Nanobody recognition of a Micrococcales transferase

The target is a transferase from Micrococcales, possibly a single domain of it, with the sequence: MPQRRRGKVEFENERGELVRYLEHENGGGFVSPQAHVPADAVVARGAFVEAGAVMAPGSRLGVGSWLDSGAVLGVGAEVRGSVHVGPGVRVGDGARIGSRVKIGANAVIAAGVRIPDDERIDDGARVDQESFTTAA

The starting nanobody, numbered sequentially like the target rather than by an antibody scheme, is: QVQLQESGGGLVQPGGSLRLSCAASGDISDLMLMGWYRQSPGKQRELVATIMHNGRKFHVYSVKGRFTISRENAKNAWYLQMNSLKPEDTGVYYCHAMSEDSGQSWGQGTQVTVSS

The two are predicted to dock like this:
Amino acid sequence: MPQRRRGKVEFENERGELVRYLEHENGGGFVSPQAHVPADAVVARGAFVEAGAVMAPGSRLGVGSWLDSGAVLGVGAEVRGSVHVGPGVRVGDGARIGSRVKIGANAVIAAGVRIPDDERIDDGARVDQESFTTAA
Amino acid sequence: QVQLQESGGGLVQPGGSLRLSCAASGDISDLMLMGWYRQSPGKQRELVATIMHNGRKFHVYSVKGRFTISRENAKNAWYLQMNSLKPEDTGVYYCHAMSEDSGQSWGQGTQVTVSS
């Protein structure tokens, strides 16, 4: 009898190429076999973690969000829904990324920064707390 | 509450085409991903294709080159164009949506039968 495949899913991407993911126990999202995602990190359903990407302990990737190749989420960083975290982006510990944000390749988001919903961050940008402080 | 209504299923010969439509109504502002699932007789419901809020699309590999998901934001609708249909594509097709809070919504299903 066929062995039940534990969480493996094969997709055709936009280029027609086969891409494989494993279903992550904590949240049900899809994680590349070449990514590093610890068991306590949350990868929500419909989220994708690409090859070379890293999620640190306690980090969260929301519904429909995309942690692209080589991107890194720091300890306890939280990414809400429908976010694109571009290739090679570094998200600092405890940063909070709002919904529908797009972060360009190789940008650096400082620890603890809160990025509002719908923001677009340019490739290579360095984003600190001053960029989005609205209450002060 | 999001309500989903499928249409476009039917009986078709192998090699034929169908276009499934899903119309969404209700509290649709927080939908983060939309998609299509199917359930063949005796099998569990399985993902066929999904489209994310940002437009990124995925299709399961078994439908490579044959099925295309698309979305029409102005109508709160998404579609599954199914070409080169095979008997193994027979099943009930469900449209699916998920909100940011992981709430899921399902349509009632539309039958697709591929047979001579």

All structures and binding outcomes here come from evaluating computer models, and none is measured.

The first variant carries R56E in the binder's CDR2, where arginine forms a salt bridge with target E50 and lies against W66. It is likely a far poorer binder than the starting design, and the model cannot place it reliably. Repulsion between the new glutamate and E50 is a plausible cause.

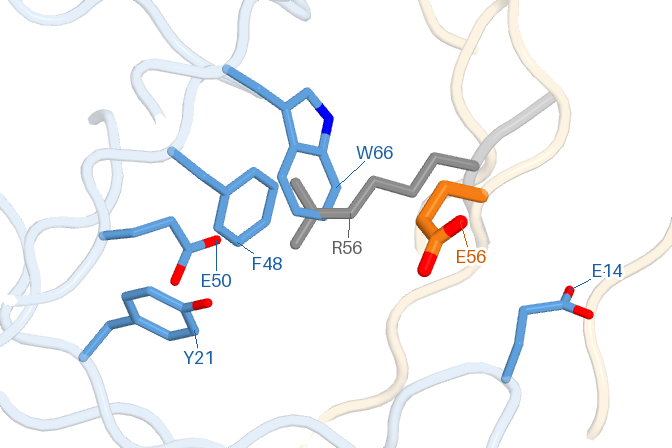
R56E near target E50 and W66, with the old side chain gray, the new one orange and target residues blue. Here and below, any dashes link polar atoms that lie close in one sampled model; the text goes by what most predictions agree on, which may be fewer bonds.

Next come L33Y in CDR1, where leucine contacts target G46 and V63, and S99I in CDR3, where serine grazes V63. The predicted outcome is a decline in binding. The nanobody docks differently, with Y33 against target M1 and I99 making no lasting contact. Added bulk near V63 may be responsible, though either mutation could be the cause.

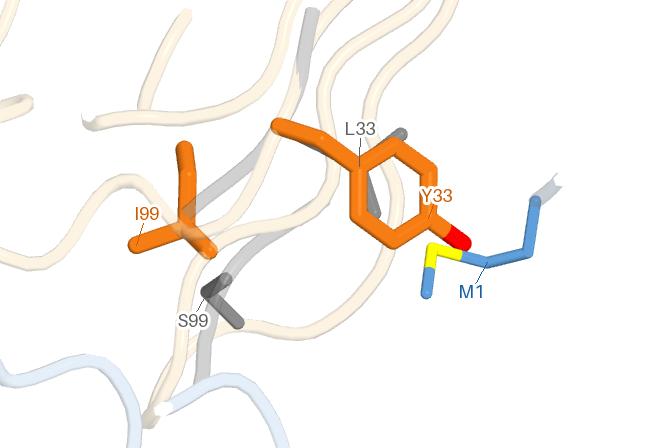
L33Y and S99I with target M1, the old binder laid onto the new pose.

S102N changes a CDR3 serine that only brushes target V63. This form is predicted to perform on a par with the running best, still the starting design. Asparagine skims target A44 and V63, probably too lightly to matter.

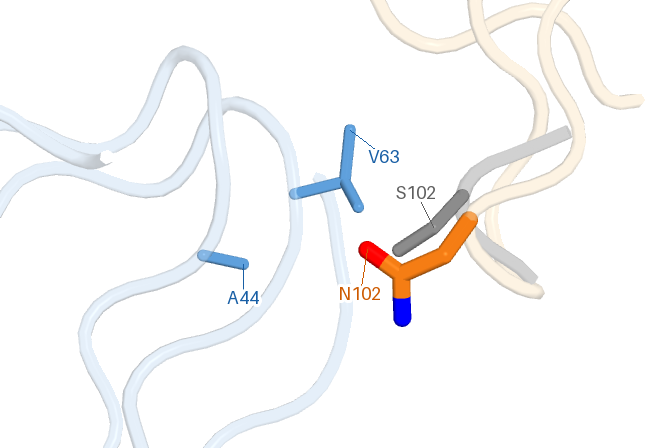
S102N beside target A44 and V63.

L33F, at the leucine against target G46 and V63, is paired with E100D. The binder's E100, in CDR3, forms a salt bridge with target R80 and hydrogen bonds to target S99 and the G81 backbone. The result is probably a much worse binder, with no dependable docking. Aspartate keeps the charge but may fall short of these partners, while phenylalanine may crowd its site.

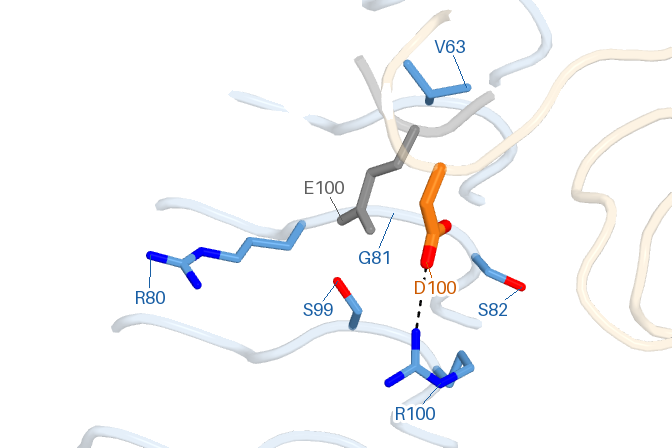
E100D near target R80, G81 and S99.

In CDR2, N54Y replaces an asparagine with no stable target contact, and R56L removes the arginine that meets target E50 and W66. Binding is predicted to stay about the same. Y54 reaches target V83, and L56 lies against E14 and W66. The salt bridge is thus dispensable in this pairing, perhaps because nonpolar contacts make up for it.

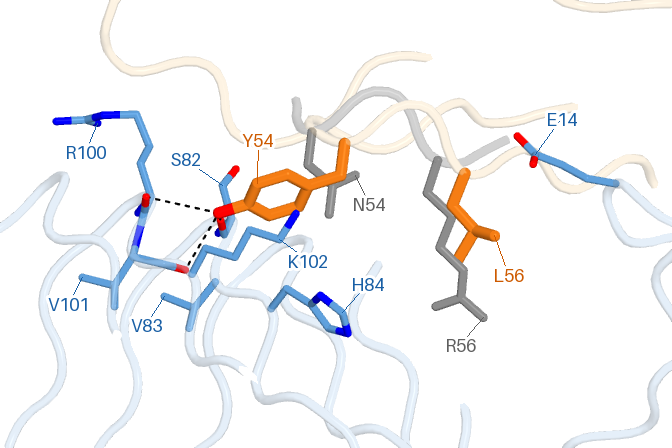
R56L and N54Y with target E14, S82, V83 and H84.

L33Y, at the contact with target G46 and V63, now accompanies R56N, at the contact with E50 and W66. The variant is expected to hold the target far less firmly than the running best, and no credible complex emerges. Asparagine offers neither arginine's charge nor leucine's nonpolar surface, although the large tyrosine may contribute as well.

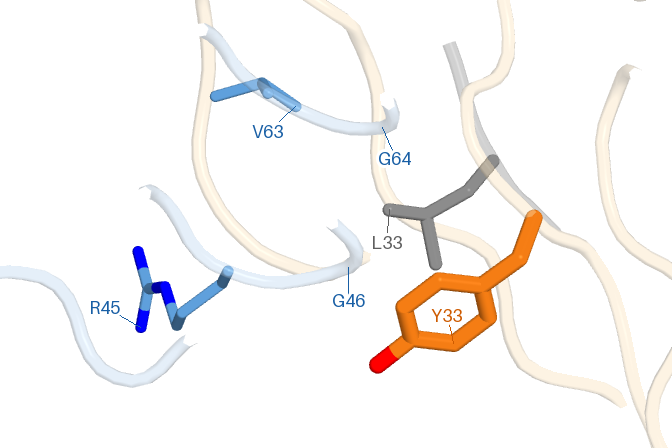
L33Y near target R45, G46, V63 and G64.

S99G removes the binder's serine side chain at the edge of target V63. The variant is likely on par with the running best. Glycine still grazes V63, and the binder's D101 gains a salt bridge to target R80 without evident benefit. The serine hydroxyl appears to contribute little.

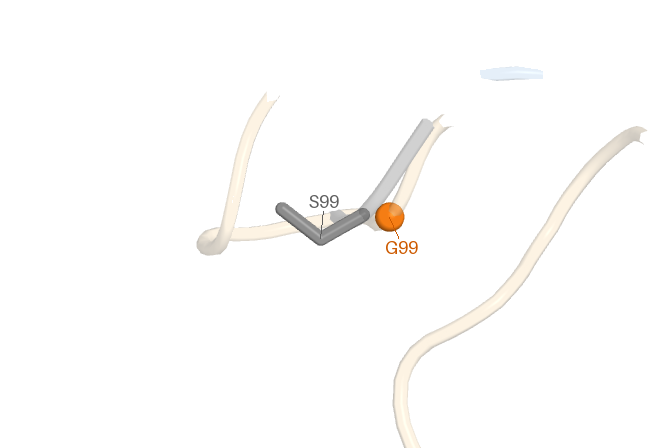
S99G, with no target residue close enough to be drawn.

Two CDR2 neighbors change together: R56D, at the arginine paired with target E50, and K57R, at a lysine lightly touching target E12 and E14. The computed outcome is a steep decline in binding, and the docking is uncertain. K57R preserves its charge, so the likelier cause is a second acidic replacement facing E50.

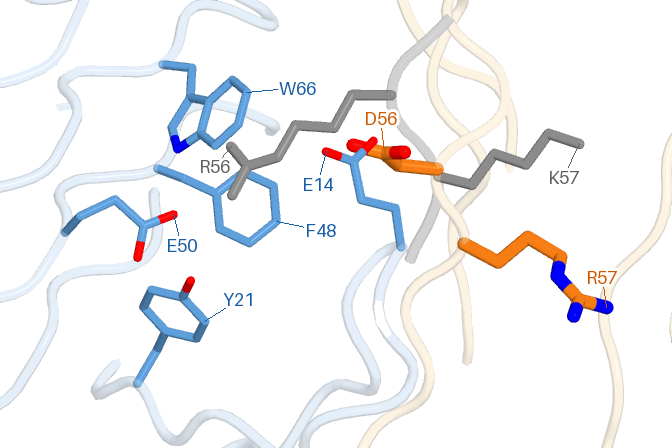
R56D and K57R near target E14, E50 and W66.

N54T alters the CDR2 asparagine that has no settled partner. This form is modelled to bind about as well as the running best. Threonine just reaches target S82, while the binder's M52 and V60 lose contact with target G64 and F11, respectively. So short a side chain probably buries little surface here.

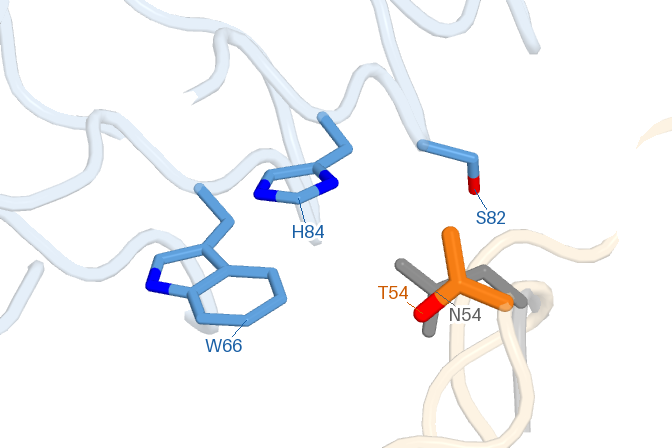
N54T near target W66, S82 and H84.

F58R replaces a CDR2 phenylalanine resting on target F11 and F48. This is probably a much better binder, and it becomes the running best. Arginine retains both contacts while adding a hydrogen bond to target Y21 and a salt bridge with E50. It seems to suit a site that is both aromatic and acidic, since it can lie along rings while its charged tip finds polar partners. Nearby, the binder's M52 shifts from target F48 to W66.

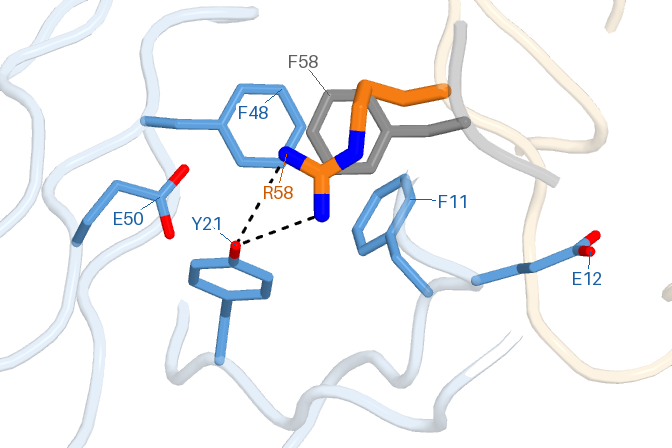
F58R among target F11, Y21, F48 and E50.

On this background, S99D changes the binder's serine near target V63, and E100Y replaces the glutamate bonded to target R80, G81 and S99. The pair is predicted to weaken binding severely, leaving no trustworthy docking. An acid one position earlier apparently cannot stand in for the glutamate, though the two effects are not separated.

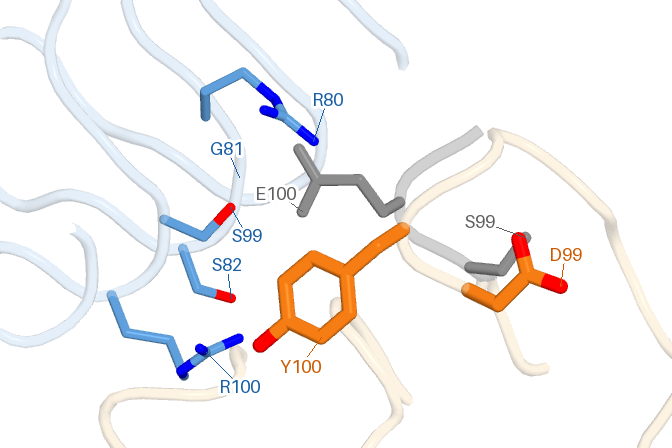
E100Y and S99D near target R80, G81 and S99, the variant laid onto the earlier design's pose.

M52N replaces a CDR2 methionine against target G64 and W66, and N54L replaces an asparagine that now skims S82 and H84. The variant is expected to grip the target more firmly, and both mutations are carried forward. N52 hydrogen bonds to the target's G64 backbone and touches S82, while L54 nestles among target W66, S82, V83, R100 and K102. Leucine plausibly fills space against the tryptophan and the long stems of the basic residues, but neither mutation is tested alone.

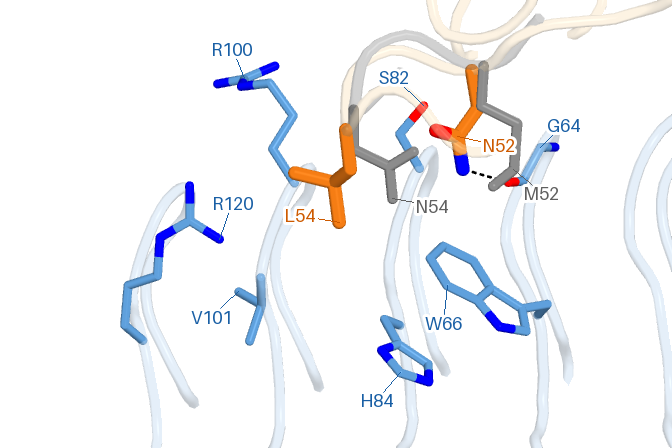
N54L and M52N with target G64, W66, S82 and R100.

H53A trims a CDR2 histidine that touches target R100 and bonds through its backbone to S82. It comes with M98V in CDR3, where methionine meets target R45 and V63. The variant is likely a better binder and becomes the running best. Both smaller residues keep those contacts, the binder's R58 sits against target Y21, and its Q104 reaches R45. Compact side chains may let the surfaces settle together, with the credit belonging to the pair.

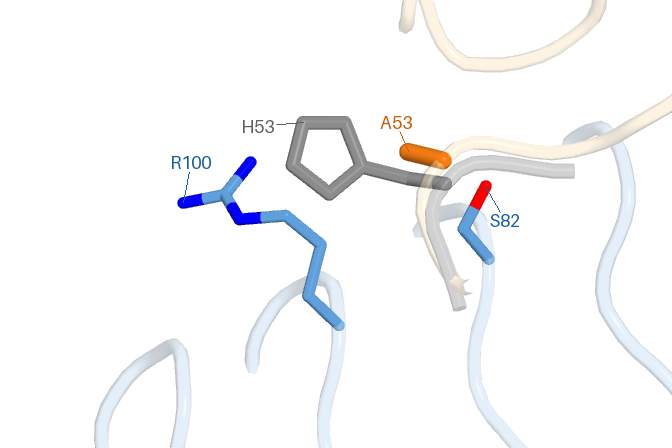
H53A beside target S82 and R100.

Two prolines enter the binder: L33P, where leucine now contacts only target G46, and R56P, at the arginine engaging E50 and W66. The predicted outcome is a decline in binding. P33 touches target G46, V63 and G64, and P56 touches F48 and W66. However, the salt bridge from position 56 disappears, as does the backbone hydrogen bond from the binder's M32 to target S82. Proline's rigid ring may distort the loops enough to outweigh the added contacts.

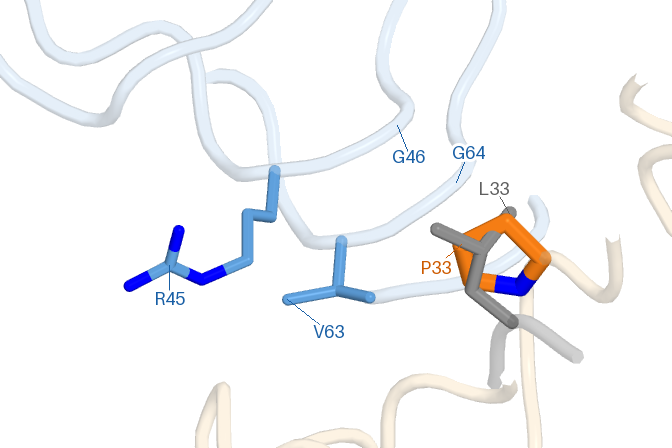
L33P near target G46, V63 and G64.

I28T changes a CDR1 residue with no regular target contact, and S102E changes the CDR3 serine bordering target V63. This form is computed to perform on a par with the running best. T28 stays clear, E102 leans on V63, and the binder's V98 loses contact with target R45. Both mutated positions appear peripheral.

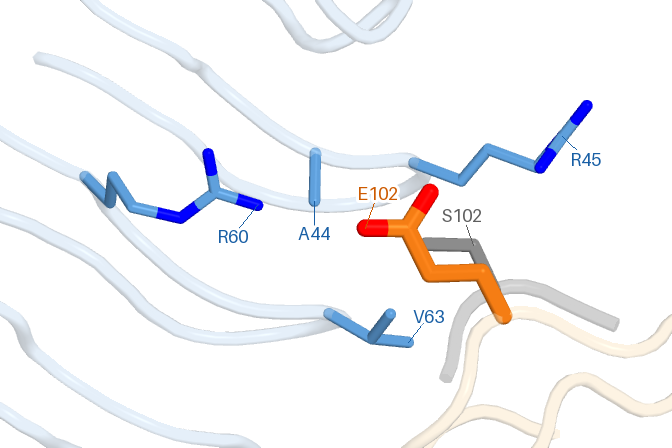
S102E near target A44, R45, R60 and V63.

V98T puts a hydroxyl in place of one methyl group on the CDR3 valine against target R45 and V63. It is probably a neutral change for binding. Threonine keeps both contacts, suggesting that shape matters more here than a wholly nonpolar surface.

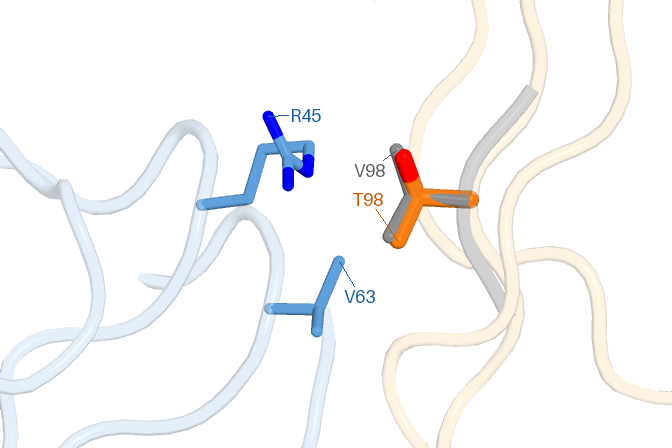
V98T beside target R45 and V63.

N52I replaces the binder's asparagine that touches target G64 and S82 and bonds to the G64 backbone. Binding is predicted to remain about the same. Isoleucine gives up that bond but adds contact with target W66, and L54 takes over from M32 as a backbone partner for target S82. Extra nonpolar contact may offset the lost bond.

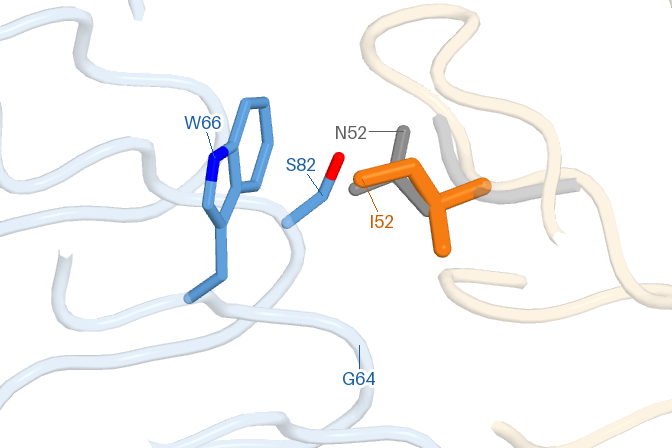
N52I among target G64, W66 and S82.

K57I replaces a CDR2 lysine that now has no persistent target contact. The variant is expected to hold the target about as firmly as the running best. Isoleucine also finds no partner, which probably explains why losing the charge matters little.

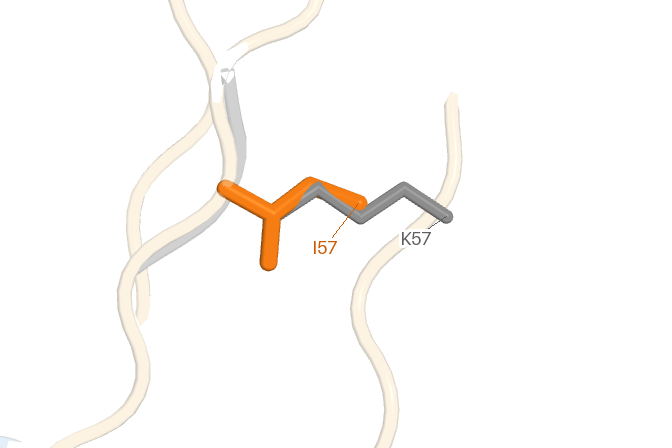
K57I, with no target residue close enough to be drawn.

The best design overall combines M52N, H53A, N54L, F58R and M98V. It has a confidently modelled interface and is predicted to bind far better than the starting nanobody. Its sequence is: QVQLQESGGGLVQPGGSLRLSCAASGDISDLMLMGWYRQSPGKQRELVATINALGRKRHVYSVKGRFTISRENAKNAWYLQMNSLKPEDTGVYYCHAVSEDSGQSWGQGTQVTVSS

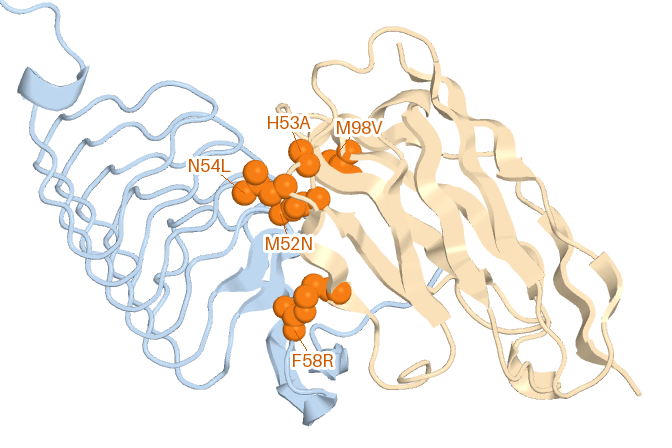
The whole final complex, with the target pale blue, the binder pale orange and side chains that differ from the start as orange spheres.

The predictions favor a binder whose CDR2 combines positive charge near target E50 with contact against the surrounding aromatic residues. Arginine at binder position 58 has the clearest support, engaging target F11, Y21, F48 and E50 at once. Arginine also suits position 56, although leucine is tolerated alongside N54Y. Leucine at 54 with asparagine or isoleucine at 52 fits the surface around target G64, W66 and S82, and compact residues serve at 53 and 98: alanine at the first, valine or threonine at the second.

The favored designs also keep the binder's E100 against target R80, M32 and L33 beside target V63 and G46, and the untested stretch from H59 to K64 along the target strands around E10 to L18. Binder positions 28, 57 and 102 accept the changes tried, with no predicted gain. The predictions argue against acidic residues at 56 and, on the evidence of paired mutations only, against asparagine at 56, aromatic residues at 33, prolines at 33 and 56, and replacing the glutamate at 100.